# Recognition of a phage gp6-like head-tail connector protein by a helical minibinder

One arginine stood out in the target site, pairing with acidic binder side chains while also serving as a packing surface for a leucine. It belonged to a phage gp6-like head-tail connector protein from Myxococcota, and its partner was a 71-residue minibinder of three helices. All structures and binding outcomes described here were computed, and none came from an assay.

Target sequence: MSAVLQWKIENTTDATRGQPLAARVLARKVELEDALADCSPHERVQRTAIETALAAVYLLMTGDLAHPPDVIARALSDWLERNKHL

Starting binder: MSEEEKRERAMETGRRMAEQIIAAGLDPALILDAVEDMLEMFDAASPEEQELIAISFEEMLETIVEHIESN

Backbone model:
């Protein structure tokens, strides 16, 4: 918990939009899709974590890094509703 | 610490992460940073900690959505 908060604080000052973000998003998409394909359907916690991360990545891809917040909110809300039974 | 207290702390952590993202104007880079942080912690965590991390991340996303729907 504390290590994640410390890491996030130290890295948020370097956040940018544009080229590096798009490449990071695509790389993470591929990695998460591969992880999900390898994940047992019986490991519910692990599947939930991967699916949640992938939903956020897909939202970023459809938002194209600068879409209005309401587009992002609708995509996240739809994803959360589809997965609330997990 | 009780299981209920552990879950409540996990949810509070998720809400604090969401508050940072909201304060930054829903910066997509910060959202991706949060995803990467969660996955790194998840990979290193015990099964019990993995459940708490997943709870934190789901609460983070839900808090972001609630904020947007309120505005």
């Amino acid at each position: 918990m504390s290590a994640v908060l410390q890491w996030k604080i130290e890295n948020t000052t370097d956040a940018t939009r544009g080229q590096p973000l798009a490449a990071r998003v695509l790389a993470r998409k591929v990695e998460l899709e591969d992880a999900l394909a390898d994940c047992s359907p019986h490991e519910r916690v692990q599947r939930t974590a991967i699916e949640t991360a992938l939903a956020a990545v897909y939202l970023l891809m459809t938002g194209d890094l600068a879409h209005p917040p309401d587009v992002i909110a609708r995509a996240l809300s739809d994803w959360l509703e589809r997965n609330k039974h997990l | 610490m009780s299981e209920e207290e552990k879950r409540e702390r996990a949810m509070e952590t998720g809400r604090r992460m969401a508050e940072q993202i909201i304060a930054a104007g829903l910066d997509p880079a910060l959202i991706l940073d949060a995803v990467e942080d969660m996955l790194e912690m998840f990979d290193a965590a015990s099964p019990e900690e993995q459940e708490l991390i997943a709870i934190s991340f789901e609460e983070m996303l839900e808090t972001i959505v609630e904020h947007i729907e309120s505005n």

That arginine, target R24, formed salt bridges with binder D33 and E36 and lay against binder L32, all in helix 2. From helix 3, binder F57, L61 and V65 covered a surface that included target T52, A53, L76 and L80. Each variant was made from, and compared with, the best binder so far, called the incumbent.

## Q20E/P28Y

The sequence containing Q20E/P28Y was predicted to bind the target more loosely. Binder Q20, in helix 1, had only grazed target I9, whereas P28, at the start of helix 2, had rested on target L21 and L65. The variant could not be placed reliably. Tyrosine may have been too bulky for the proline's niche, but neither mutation was tested alone.

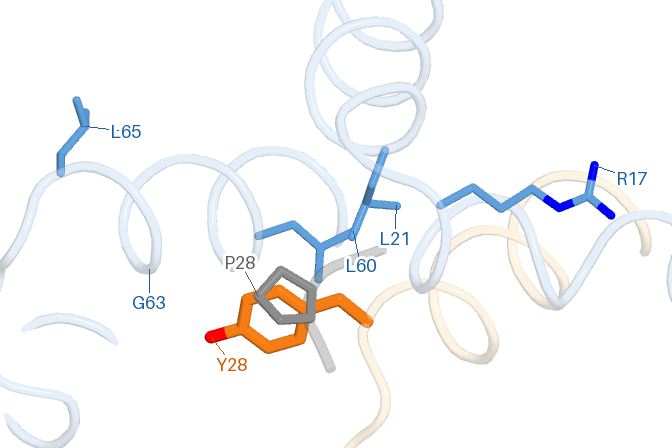
P28Y, with the old side chain in gray, the new one in orange and target residues, including L21, L60 and L65, in blue. The close-ups each come from a single predicted structure, whose polar contacts are dashed; the text counts only contacts that most of the models share.

## E69L

For the E69L variant, the computed affinity improved, making it the incumbent. This helix 3 position traded a hydrogen bond to target S77 for packing against target A73, whose methyl group plausibly suited leucine. The binder also shifted, pairing its E62 with target K84 and drawing its M38 off target A49.

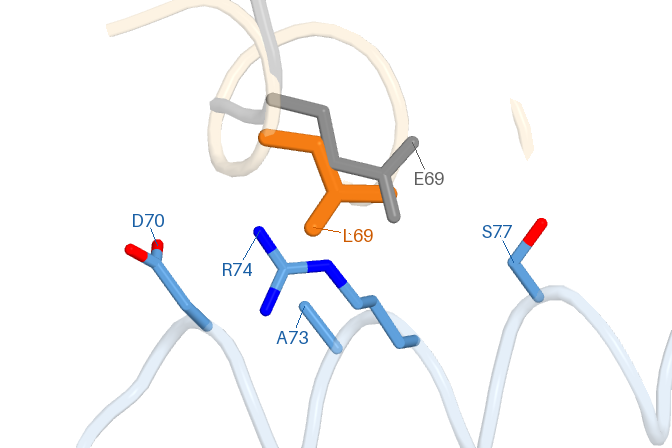
E69L near target A73 and S77, with the old binder superimposed on the new pose.

## L39R/L61K

All told, the L39R/L61K variant was predicted to bind far more weakly. Binder L39, in helix 2, had touched target L32 and A53, and binder L61 had covered target T52, A55, A56 and L80. No dependable pose emerged, probably because burying charges against these largely nonpolar patches was costly.

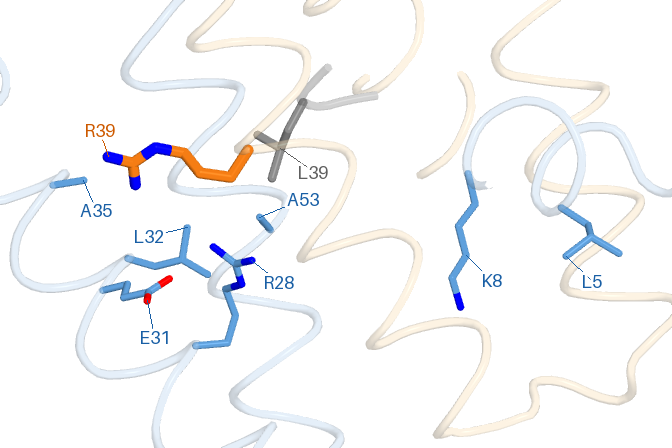
L39R among target R28, E31, L32 and A53.

## F42G/F57Y

With F42G/F57Y, modelled binding was much weaker than the incumbent's, and the pose was uncertain. Binder F42, in helix 2, had lain across target V45, Q46 and A49, and binder F57 against target T52 and A56. Glycine removed one ring and tyrosine added a hydroxyl to the other; either could have spoiled the fit.

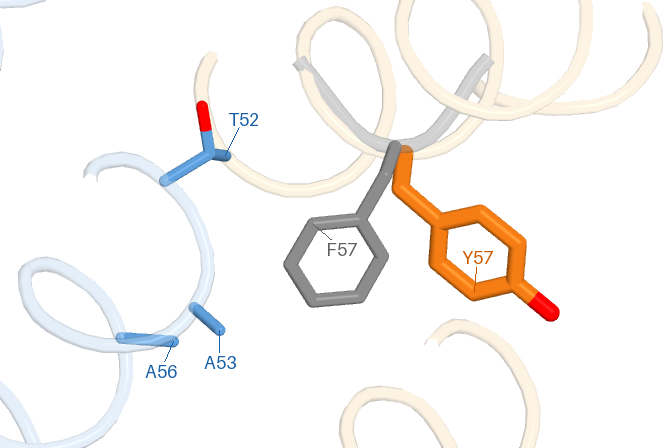
F57Y beside target T52, A53 and A56, with the variant superimposed on the earlier pose.

## E36L/E58D/E62M

Once the binder underwent E36L/E58D/E62M, its complex was expected to form far less readily. Binder E36 had made salt bridges with target R24 and R28. In helix 3, E62 had paired with target K84, while E58 made only glancing contacts. Lost charge pairing was a likely cause, though there was no trustworthy pose to confirm it.

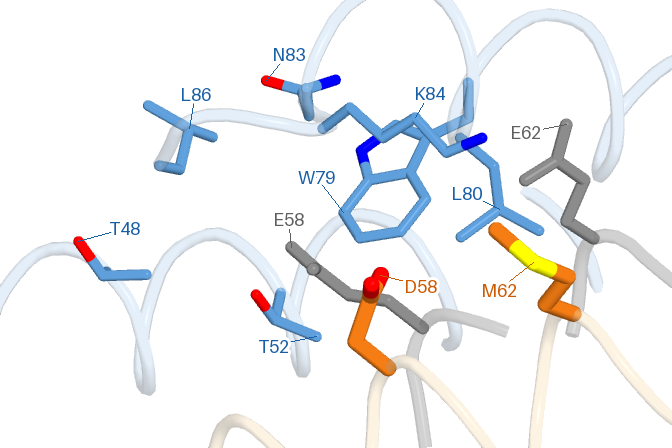
E58D/E62M near target W79, L80, N83 and K84.

## M11R/A29K

When M11R/A29K was applied, predicted binding went up, and both mutations were kept. Position 11, in helix 1, had no lasting target contact before or after. In helix 2, K29 packed against target L21, which alanine had merely brushed. The pose moved, bringing binder L61 and E62 onto target W79 and breaking the salt bridge to target K84. The share of each mutation remained unknown.

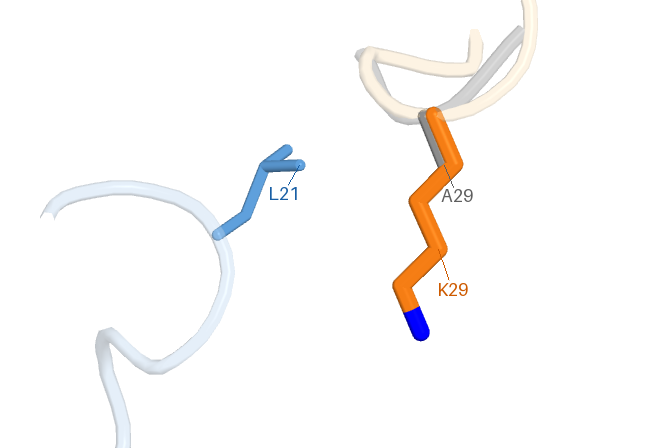
A29K beside target L21, with the old binder superimposed on the new pose.

## L39W/E62L

The sequence containing L39W/E62L was computed to bind far more loosely, with no well-defined pose. Binder L39 had fitted against target L32 and A53, and binder E62 against target W79 and L80. Together with L39R, this suggested little room for a large residue at position 39, although both came with other mutations.

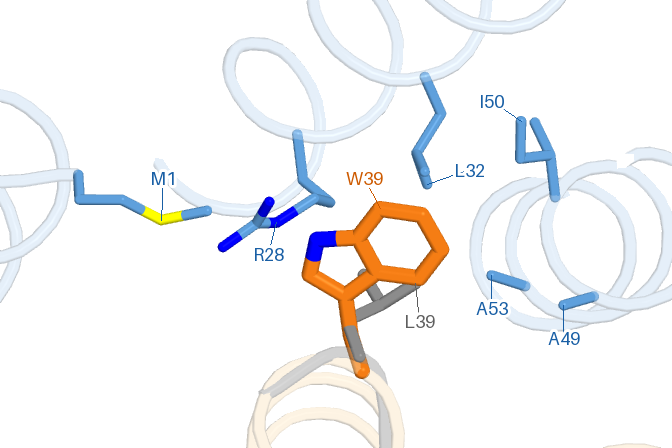
L39W near target L32, A49 and A53, with the variant superimposed on the earlier pose.

## L61F/E62R

For the L61F/E62R variant, predicted affinity improved, and it became the incumbent. Binder F61 kept the leucine's contacts with target T52, A55, A56 and W79 and also reached target L59. Binder R62 stayed on target W79 and L80 and added a hydrogen bond to the backbone of target N83. Fuller packing, the new bond or both apparently outweighed the withdrawal of binder V35 and L39 from target A53.

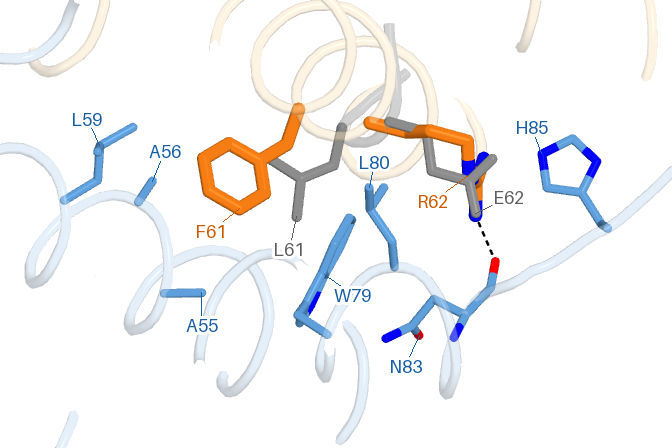
L61F/E62R with target A55, A56, L59, W79, L80 and N83.

## F42L/F61Y/V65M

Overall, the F42L/F61Y/V65M variant bound far more weakly in the prediction. Binder L42 met target L5 in place of V45, Q46 and A49. Binder Y61 exchanged target L59 for L76, while binder M65 picked up target L59. Uncovering the patch around target V45, or bringing a hydroxyl into nonpolar surroundings, may have been responsible.

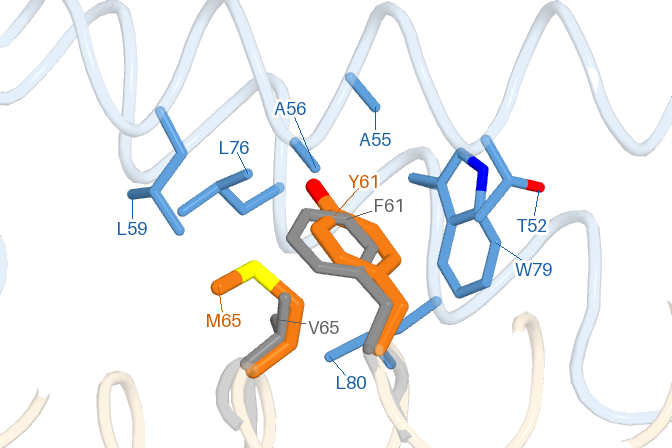
F61Y/V65M with target A55, L59, L76, W79 and L80.

## M41A/E58A/M60F

With M41A/E58A/M60F, modelled binding was stronger than the incumbent's, and all three were carried forward. Neither methionine had held a steady contact. Now F60, in helix 3, packed against W7 in a target loop, which A41, in helix 2, lightly touched. Binder A58 kept target W79 and exchanged target N83 for L86.

As the pose shifted, helix 1 engaged the same loop, with binder M17 on target W7 and K8 and binder I21 on target I9. This wider interface plausibly explained the gain, though no single mutation could be credited.

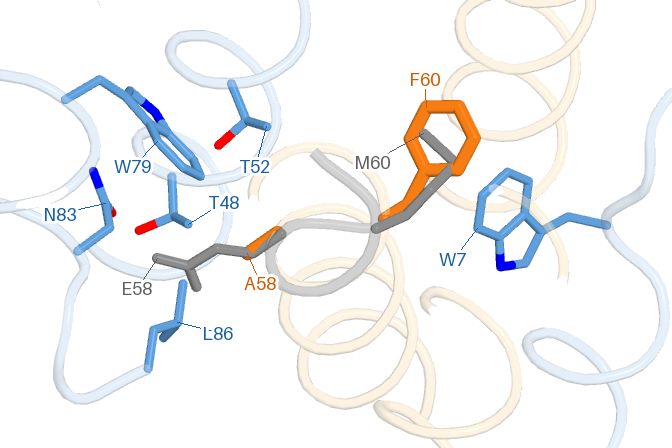
E58A/M60F with target W7, W79, N83 and L86.

## Q50M/A58G

After Q50M/A58G, the complex was expected to form less readily. Position 50, in helix 3, only skimmed target V45 with either side chain. Glycine at 58 gave up close packing on target W79 and L86, and its flexibility may also have destabilized the helix.

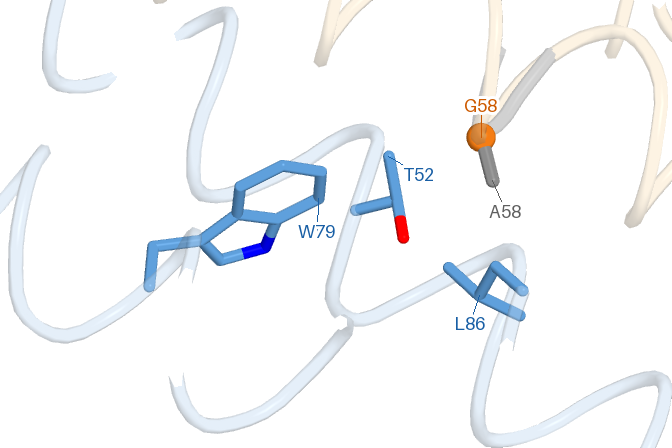
A58G near target T52, W79 and L86.

## I55Y/F60A/L69A

When I55Y/F60A/L69A was applied to helix 3, computed binding went down. Binder Y55 sat more closely on target L86 than isoleucine had, but A60 lost target W7, and A69 lost target A73 and S77. The binder shifted and helix 1 released the target loop. The truncations probably cost more than the new contacts returned.

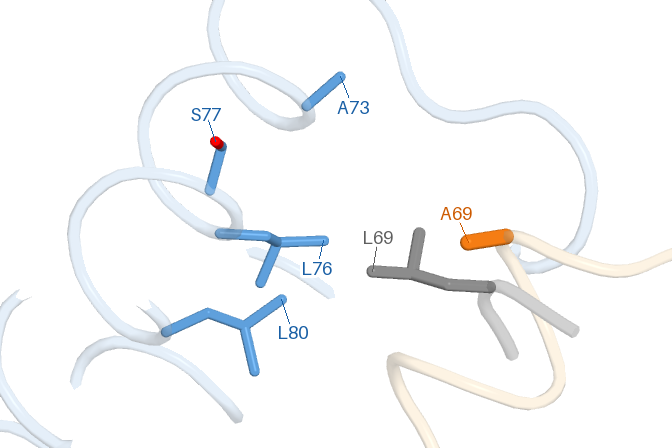
L69A near target A73, L76, S77 and L80.

## I31H/F61L

The sequence containing I31H/F61L was predicted to bind much more loosely. In helix 2, H31 retained the isoleucine's contact with target L60, reached target L65 and hydrogen-bonded to the backbone of target A56. Binder L61, however, lost target L59 and L76, and helix 1 slipped off the loop. The new bond may not have repaid the burial of a polar ring.

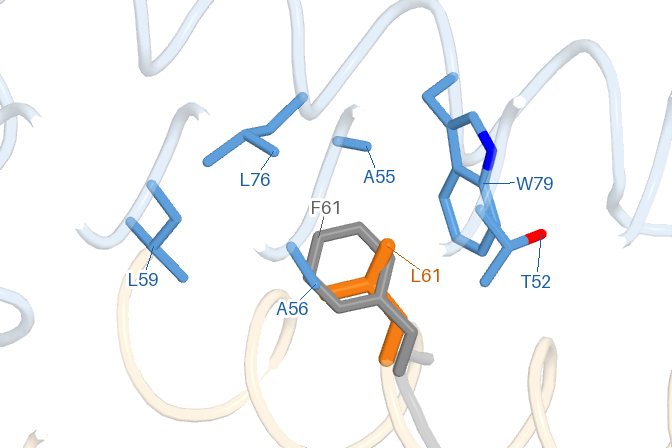
F61L with target T52, A55, A56, L59, L76 and W79.

## K29T/D33W/I68F

For the K29T/D33W/I68F variant, modelled affinity declined steeply. Threonine removed a positive charge close to target R24, but tryptophan abolished the salt bridges from binder D33 to target R17 and R24, a likely source of the decline. In helix 3, F68 kept target L59 and exchanged target P68 for L65. The pose changed, and helix 1 again lost its loop contacts.

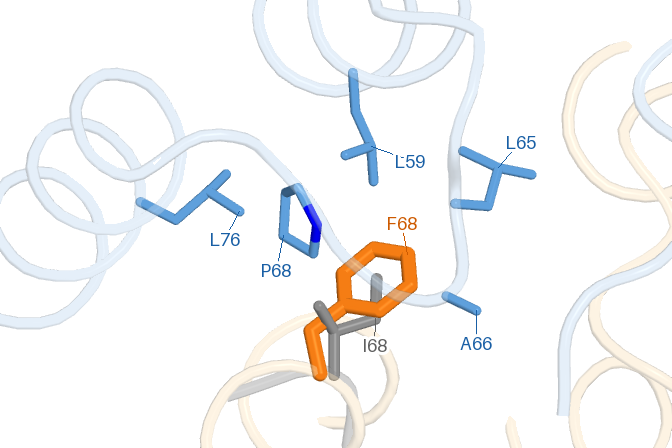
I68F among target L59, L65 and P68.

## P28I/I31Y/A41W

Taken together, P28I/I31Y/A41W made predicted binding far weaker. Binder P28 and I31 had rested on target L21 and L60, respectively, and A41 had grazed target W7. In the altered pose, none of the replacements held a contact, and helix 1 left the loop. The larger side chains may have crowded helix 2 out of position.

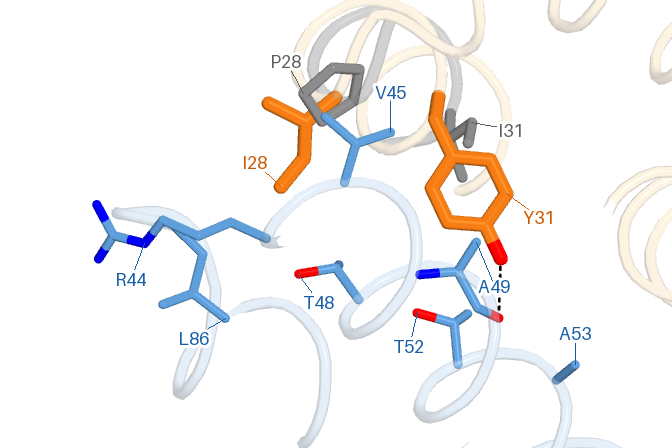
P28I/I31Y with target V45, T48, A49 and T52, the old binder superimposed on the new pose.

## I21Y

With I21Y alone, computed binding was weaker than the incumbent's. Tyrosine lost the isoleucine's hold on target I9, and binder S56 and F60 parted from target W7. Packing by helix 1 thus seemed to help keep the target loop against helix 3.

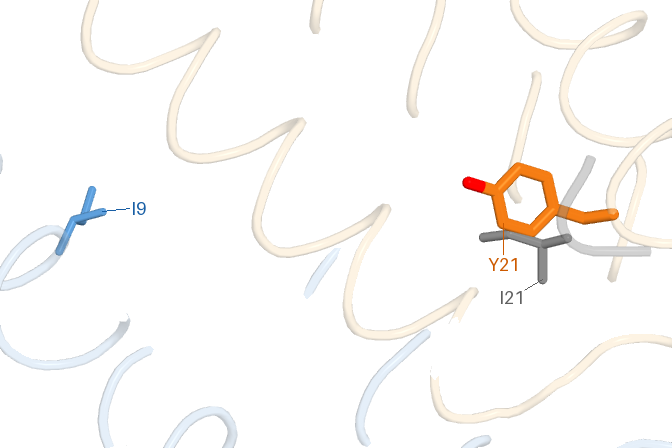
I21Y beside target I9.

## L32V/F57I

Once the binder underwent L32V/F57I, its complex was expected to form much less readily. Binder L32 had nestled among target L21, R24, V25 and L60, and binder F57 against target W7, T52 and A53. Neither replacement kept a stable contact as the binder moved and helix 1 disengaged. These smaller, β-branched residues probably reached less far and suited the helices less well.

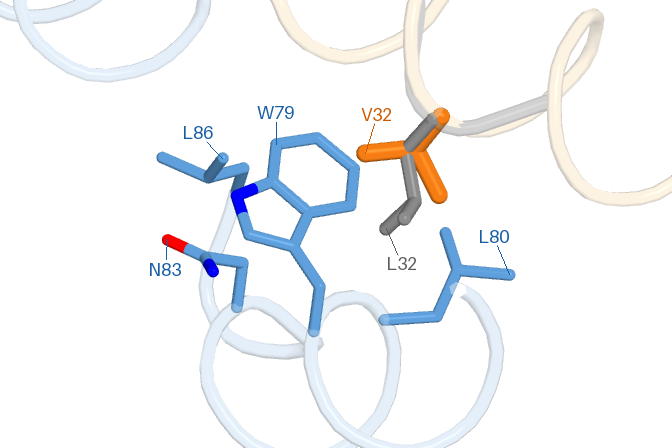
L32V with target W79, L80, N83 and L86, the old binder superimposed on the new pose.

## E51W/V65F

When E51W/V65F was applied, predicted binding went down. Position 51, in helix 3, stayed on target V45, while binder F65 added target A55, L59 and W79 to the valine's partners, L76 and L80. These local contacts did not explain the result. The extra bulk may instead have driven the accompanying shift, which took helix 1 off the loop.

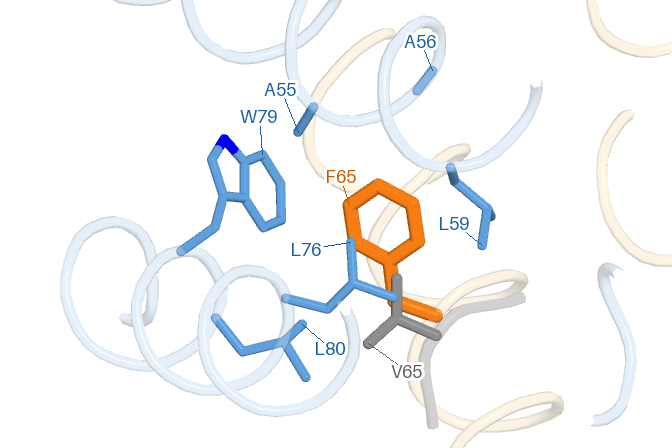
V65F among target A55, L59, L76, W79 and L80.

## L30A/F61L

The sequence containing L30A/F61L was modelled to bind more loosely. In helix 2, alanine gave up a faint contact with target I9. Binder L61 again fell short of target L59 and L76, and the shifted helix 1 lost the loop. Both F61L variants therefore pointed to a preference for phenylalanine, although neither isolated it.

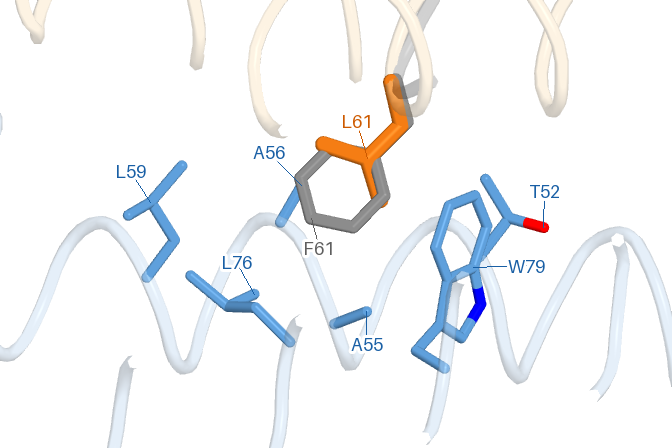
F61L beside target A55, A56, L59, L76 and W79.

## The resulting binder

The best design was the M41A/E58A/M60F variant, which also carried E69L, M11R/A29K and L61F/E62R. It was predicted to bind far better than the starting binder, and its interface was modelled with confidence.

Final binder: MSEEEKRERARETGRRMAEQIIAAGLDPKLILDAVEDMLEAFDAASPEEQELIAISFAEFFRTIVEHILSN

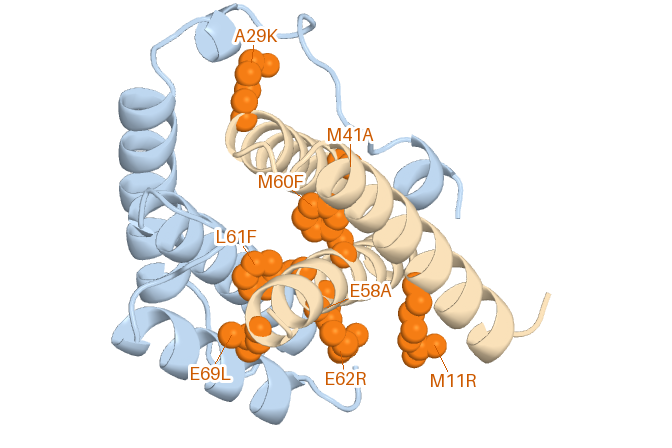
The whole final complex, with the target in pale blue, the binder in pale orange and side chains that differ from the start as orange spheres.

## What the target wanted from a binder

The predictions favored a closely fitted nonpolar face bordered by acidic residues, though most preferences were inferred from combined mutations. On binder helix 2, that meant compact P28, aliphatic I31 and L32 around target L21 and L60, leucine at 39, and phenylalanine at 42 over target V45 and A49. Acidic side chains at binder 33 and 36 complemented target R17, R24 and R28.

On helix 3, they favored phenylalanines at 57 and 61 over the alanine-rich surface beside target T52, alanine at 58 against target W79, and arginine at 62 reaching the target backbone. A modest valine suited position 65, and leucine suited 69. Binder M17, I21 and F60 supplied nonpolar packing for the target loop from W7 to I9.

The predictions disfavored variants that put charged or polar groups into the nonpolar face, introduced glycine into helices, trimmed the packing residues or removed the acids facing the arginines. Added bulk at binder 21, 28, 31, 39 or 65 also accompanied weaker predicted binding, even where the larger side chain gained contacts of its own.